The starting design is an antibody Fv, a pair of VH and VL domains, modelled against a bacterial cupin domain-containing protein. All structures and binding effects described here are computed predictions, not experimental findings.

Target sequence: MPPRPAVHRWDGIAVEKVTEMISRKVVTGGGQMLAQVYLKRGAHIPLHSHASEQMTYVLQGALRCRVGSDEIVVRAGEVLHIPAGRRHQAEALADTFELDVFSPVRDDWLEPSAPQPPAPEPPARRE

Starting design: VH: QVQLVQSGAEVKKPGASVKVSCKASGYTSTIYSLHWVRQAPGQGLEWIGYIRLKAGRTYYNQKFKNRVTMTRDTSTSTAYMELSRLRSEDTAVYYCARRRYAGNYGIGFFDIWGQGTTLTVSS VL: DIQMTQSPSSLSASVGDRVTITCKASQSPGIDLSFHLNWYQQKPGKAPKLLIYAASTLQSGVPSRFSGSGSGTDFTLTISPVQAEDFATYYCQQNFQLHSTFGAGTKLELK

Modelled complex:
């Protein structure tokens, strides 16, 4: 990244469809990533982990999250902190709009993924 | 066919520098990272760092940070690794490898490797 | 940095045997590397070849006699039954951090 400051407008950033029920917009700096994420009610974020520490600020709606063995509901106005490397999954309990912060940047969101996860899918290791 | 083709073997004296190339073909290389890994004779694999070809962003193993520079030429789909102030311990085979992700949730692995470039550092 | 300890460093086996190779990460409790743990096979004079990613998922074209398991920081590669073409060196890799690391390798030799 150049060292110059920049202004990013959310309305100037292309939406990325993750699934039919989940979409996002992403801004990246050198060490941090900020994402707007929209989830339709019933959207499922499969079990996964990553090195990036995550803060999830729910602006509208609600998520049911499992982080390790803990089950947590996060509602509008609340922030969930997910420590680096912890397994987590989530389900949208309503149409949900959230702001996610990652540090370091999630490189997997900046590179194309291979199509379809391989089969068979291990239950304990898959998202 | 997807492949990574590296430059040929190098023989260098201590104190010199070497620049190894890795040319990608058969895929859109600018949207992936290329990693560099070395293997000294009879030893295991040691990660050196990576470069994202589009942006040129690099991350280096701290062991090499002051001696390694990774660059790219997007017009030729070629990455380069330069190692300076060479010493005999730098004698190794140097590999480039493509990182690929599966799914949307951070599952990354090195699926394609170059053939390797042998570097010998001797007086 | 996460260090990966493989054991054993070498082992001998006959065709038809079941062998097990382990890989353990040095990192603190609470980190689950299972989505980021990969296994590679390397034959002399050749580049490494991906076998397994995400601890247990076989790469396309890899025979089902290879399997991976584990969670947290402890992982296992199993070959059963061993075939003649499996005598090689095997490496685990964590690709969780930006700084990736490999185990020191396990050489599988014909008894």

Residues are numbered sequentially along each chain, without a standard antibody scheme. The Fv sits across two neighbouring patches of the target. VH covers a short acidic helix and the loop after it: VH Arg52, Arg57 and Arg99 form salt bridges with the target's Asp107 or Glu111, VH Tyr101 lies along the same stretch, and VH Ile31 and Tyr32 rest on target Pro112. The other patch comprises the target's loops around Ser49 and Gly85. Here VH Tyr105, VL Phe35 and VL Phe96 supply aromatic surface, VL His36 hydrogen-bonds to target Ser49, and VL Asp32 pairs with target Arg87.

The first variant, VH I31M with VL D32G, appears to impair predicted binding severely. VH Ile31 touches only target Pro112, whereas VL Asp32 combines its salt bridge with backbone hydrogen bonds to target Ser49 and Gly85. Glycine removes the charge and frees the backbone, which could loosen CDR-L1. The variant has no reliable bound structure, however, and the methionine may share the blame. The starting design is kept.

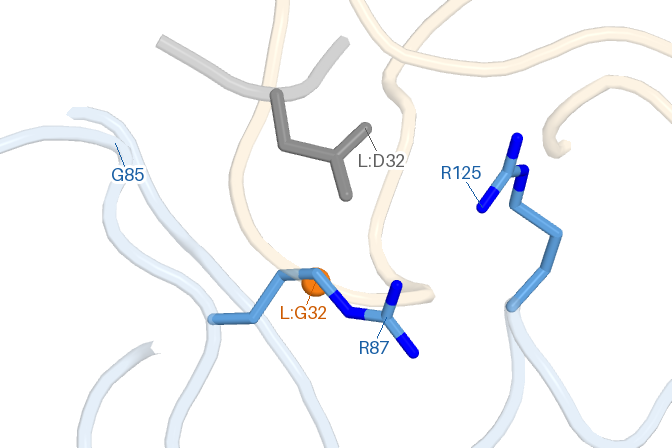
VL D32G laid onto the earlier design's pose, with the old side chain in gray, the new residue in orange and target Gly85, Arg87 and Arg125 in blue. In every panel, a dashed line is a polar contact in that particular model; only those that persist from model to model count as bonds in the text.

Due to the single substitution VL H36F, the modelled interaction is undermined. The histidine hydrogen-bonds to both the backbone and the side chain of target Ser49. Phenylalanine keeps a flat ring but lacks the nitrogens that make those bonds, and the Fv can no longer be placed with confidence. This suggests that polar recognition matters at this position, and the histidine stays.

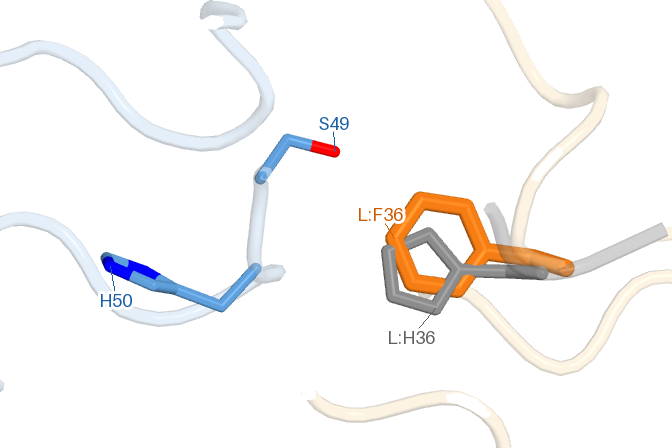
VL H36F beside target Ser49 and His50.

A look at VH R100E with VH Y105K suggests that the pair badly hurts predicted binding. Both positions lie in CDR-H3, where the arginine leans on target Ala114 and the tyrosine covers target Ile45, Pro46 and His48. A flexible, charged lysine is probably a poor replacement for that ring, and the glutamate adds negative charge to a loop facing an acidic helix. No dependable structure emerges to distinguish these explanations, and neither substitution is kept.

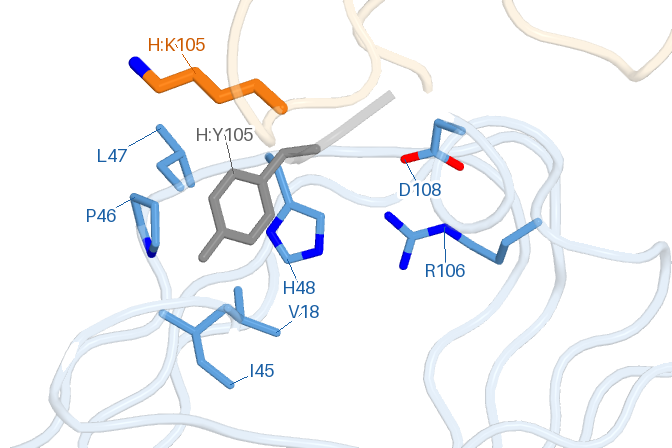
VH Y105K among target residues including Ile45, Pro46, Leu47 and His48.

Combining VH R100M with VL D32K appears to weaken predicted binding greatly. Methionine could in principle preserve the arginine's contact with target Ala114, but lysine puts a positive charge where the aspartate pairs with target Arg87. Repulsion is a reasonable inference, although the substitutions are not separated and the bound arrangement is uncertain. The starting design remains the best design so far.

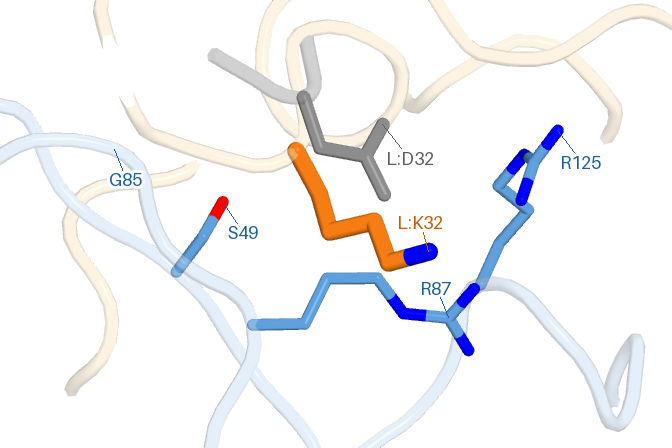
VL D32K laid onto the earlier design's pose, near target Ser49, Gly85, Arg87 and Arg125.

With VH Y101F and VL S56N, the computed interaction is essentially undisturbed. VH Phe101 loses the tyrosine's contact with target Ser113, but still lies against target Asp107, Asp108 and Glu111 and keeps the backbone hydrogen bond to Ala114. The hydroxyl therefore seems dispensable. In CDR-L2, the serine has no lasting contact, and the asparagine only grazes target Pro120 and Glu121. Offering no clear gain, the variant is set aside.

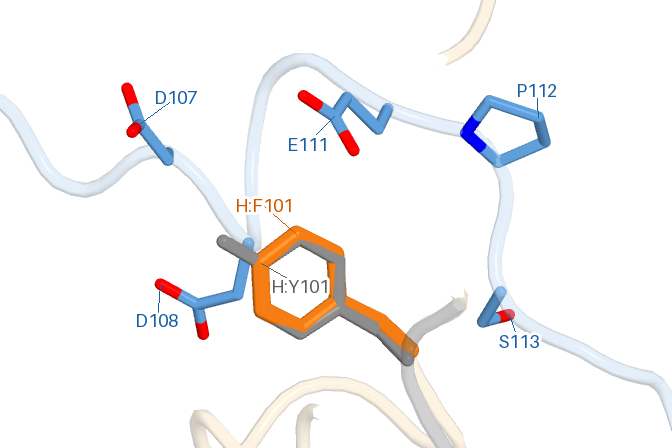
VH Y101F against target Asp107, Asp108, Glu111 and Ser113.

On assessment, VH Y32V with VH G103I seems to hurt modelled binding. The valine keeps the tyrosine's contact with target Pro112 and adds Glu111, while the isoleucine trades glycine's backbone hydrogen bond to target Ser113 for simple packing. Their neighbours suffer too: VH Ile31 leaves target Pro112, and VH Asn104 loses its hold on target Val18 and Trp109. The branched side chains may be shifting the loops, though either could be responsible. Both are dropped.

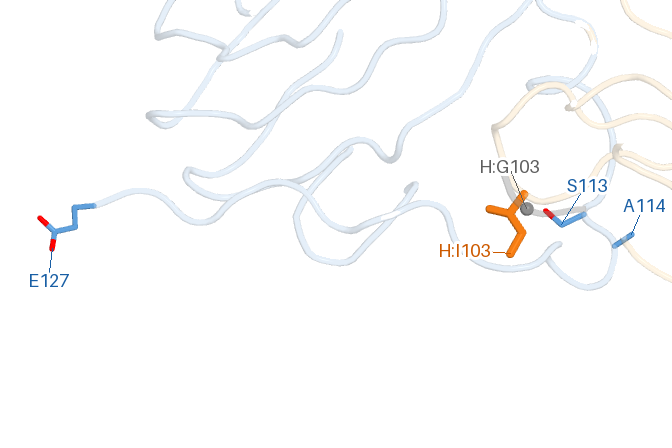
VH G103I near target Ser113, Ala114 and Glu127.

VH I31D together with VH G103D appears to improve predicted binding. VH Asp31 rests on target Pro112 as the isoleucine does, while VH Asp103 gives up the backbone hydrogen bond to target Ser113 and merely brushes Ser113 and Gln116. Elsewhere, VH Asn104 gains a hydrogen bond to target Arg24 and VL Leu98 meets target Pro104, but VH Tyr101 loses its backbone bond to target Ala114. These mixed changes offer no clear reason for the gain. Both aspartates are carried forward in the new best design so far.

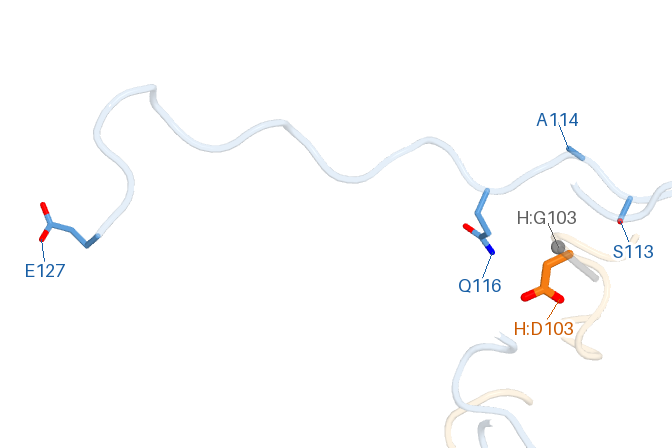
VH G103D near target Ser113, Ala114 and Gln116.

Due to VL D32W and VL H36Y, the predicted interaction is severely undermined. Tryptophan cannot replace the aspartate's salt bridge to target Arg87. Tyrosine can form hydrogen bonds, but its hydroxyl lies farther out than the histidine nitrogens that reach target Ser49. The variant yields no trustworthy complex, so lost polar contacts and crowding remain likely but unconfirmed causes. It is discarded.

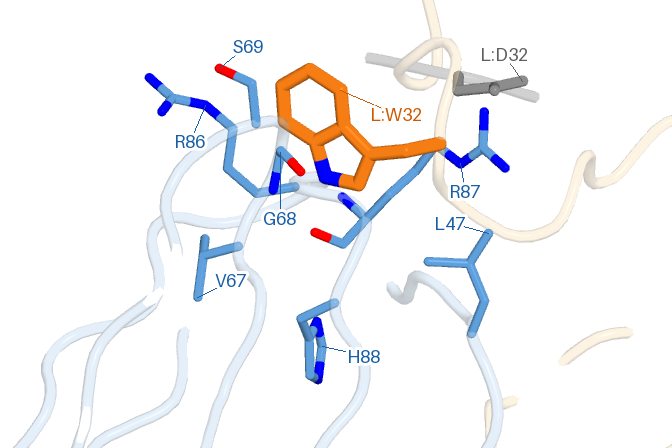
VL D32W laid onto the earlier design's pose, with target residues including Leu47, Arg86, Arg87 and His88.

A check of VH Y101F, now paired with VL G30A, finds the combination roughly neutral for predicted binding. The phenylalanine covers target Asp107, Asp108 and Glu111 just as the tyrosine does, and the backbone bond to target Ala114 returns. In CDR-L1, alanine and glycine alike only skim target Gly85 and Arg86. Again the ring seems to be what counts at VH position 101, and the best design so far is unchanged.

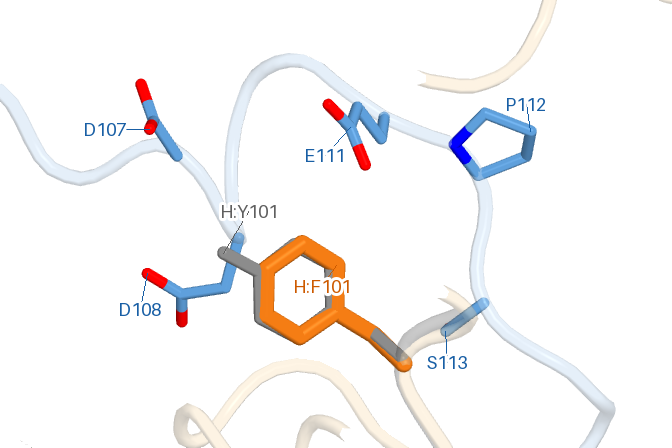
VH Y101F alongside target Asp107, Asp108, Glu111 and Pro112.

VL H36F, made this time on the design carrying the new VH aspartates, appears to impair computed binding sharply. The side chain can no longer hydrogen-bond to target Ser49, and once more no convincing placement is found. Because this substitution loses on its own in two backgrounds, it gives good reason to think that the histidine's polar atoms help anchor VL. The histidine is retained.

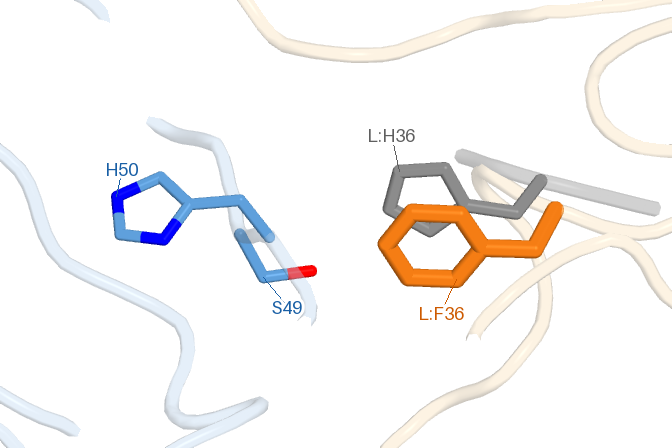
VL H36F facing target Ser49 and His50.

After the reversion VH D103G, the modelled interaction is largely undisturbed. In place of the aspartate's glancing contacts, the glycine backbone hydrogen-bonds to target Ser113 and Ala114. VH Tyr101 also regains its bond to target Ala114, and VH Ala102 and Ile107 reach target Pro117, yet these additions bring no clear benefit. The variant differs from the start only by VH I31D, which points to that substitution as the main source of the earlier gain, for reasons the contacts do not reveal. The best design so far keeps VH Asp103.

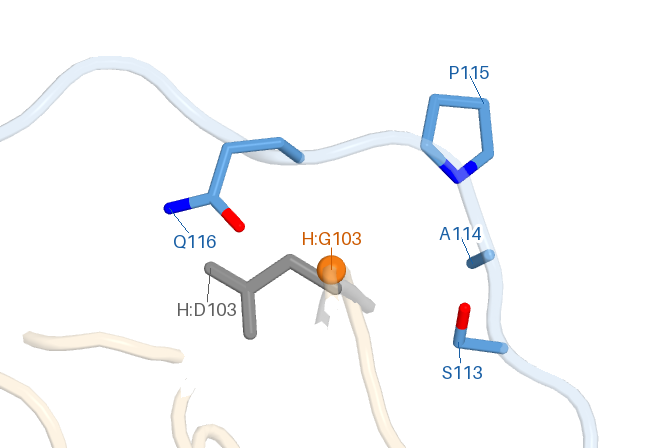
VH D103G beside target Ser113, Ala114, Pro115 and Gln116.

On evaluation, VH Y32R with VL F96H seems to hurt predicted binding. The arginine exchanges the tyrosine's packing on target Pro112 for a hydrogen bond to its backbone. The histidine keeps contact with target His50 and Ala51 and bonds to the Ala51 backbone, but loses Gly85. Nearby, VH Thr30 replaces VH Asp31 against target Pro112, and VH Asn104 swaps its bonds to target Arg24 and Arg106 for a bond to Ser113. The new hydrogen bonds may not repay what is lost, although the cost cannot be assigned to either substitution. Neither is adopted.

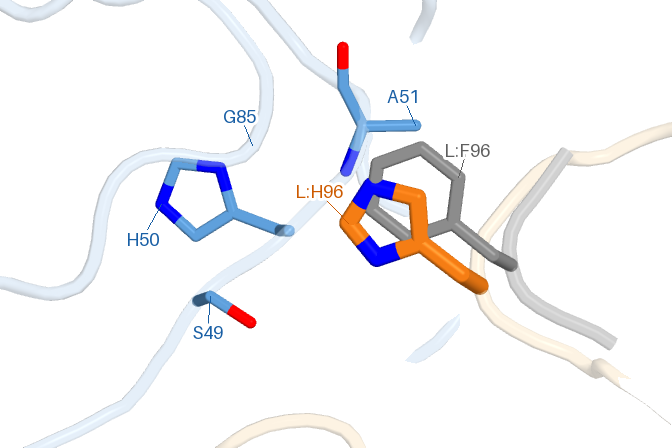
VL F96H among target Ser49, His50, Ala51 and Gly85.

VH R100I with VH G106N appears to strengthen predicted binding. In this background the arginine hardly reaches target Ala114, whereas isoleucine settles against it, and the backbone bond from VH Tyr101 to that alanine returns. The asparagine preserves glycine's backbone hydrogen bond to target Asp108, packs against target His50 and Asp108, and hydrogen-bonds to the backbone of target Ser49. It thus links the two patches. Either substitution or both could account for the gain, and both pass into the best design so far.

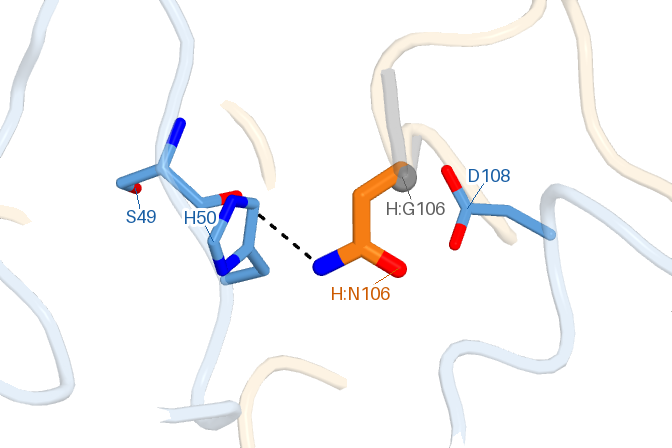
VH G106N with target Ser49, His50 and Asp108.

Due to VL F96L, the predicted interaction is reinforced. Leucine keeps the phenylalanine's contacts with target Ser49, His50 and Gly85, while the contact with target Ala51 passes to VL Leu98. Across the interface, VH Arg52 gains packing and a salt bridge with target Asp107. A smaller side chain that is still hydrophobic may let the Fv seat itself better, and the substitution is kept.

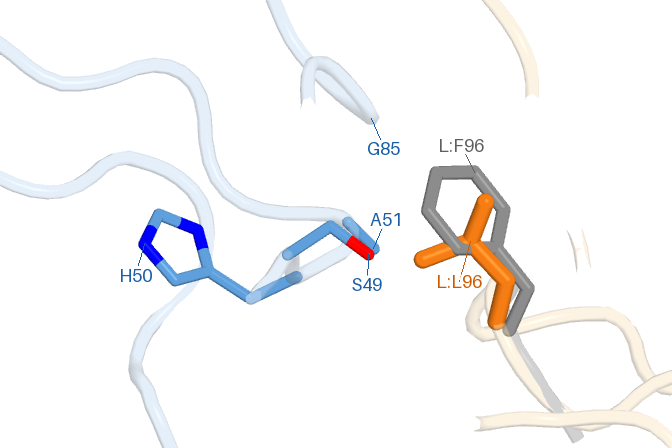
VL F96L among target Ser49, His50, Ala51 and Gly85.

This last variant is the best design overall, carrying VH I31D, R100I, G103D and G106N together with VL F96L. It is predicted to bind far better than the starting design, and its interface is modelled with confidence.

Final design: VH: QVQLVQSGAEVKKPGASVKVSCKASGYTSTDYSLHWVRQAPGQGLEWIGYIRLKAGRTYYNQKFKNRVTMTRDTSTSTAYMELSRLRSEDTAVYYCARRIYADNYNIGFFDIWGQGTTLTVSS VL: DIQMTQSPSSLSASVGDRVTITCKASQSPGIDLSFHLNWYQQKPGKAPKLLIYAASTLQSGVPSRFSGSGSGTDFTLTISPVQAEDFATYYCQQNLQLHSTFGAGTKLELK

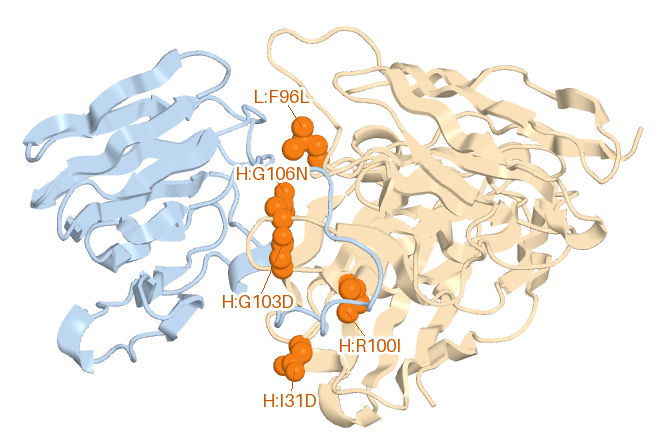
The whole final complex, with the target in pale blue, the binder in pale orange and the side chains that differ from the start as orange spheres.

Against this target, the predictions favor a binder that holds the acidic helix and the neighbouring loops at once. At the helix, VH Arg52, Arg57 and Arg99 supply positive charge for target Asp107 and Glu111, beside an aromatic ring, tyrosine or phenylalanine, at VH position 101. At the loops, the predictions favor VL His36 for hydrogen bonding to target Ser49, and leucine over phenylalanine at VL position 96. They also support an acidic VL Asp32 opposite target Arg87 and aromatic VH Tyr32 and Tyr105 against target prolines, though only through paired substitutions. Hydrophobic VH Ile100 and polar VH Asn106 are favored together, and aspartate is favored at VH position 31, while VH position 103 accepts glycine or aspartate. The changes to avoid are those that strip CDR-L1 of its polar contacts and, less certainly, those that replace well-packed rings with charged or polar side chains.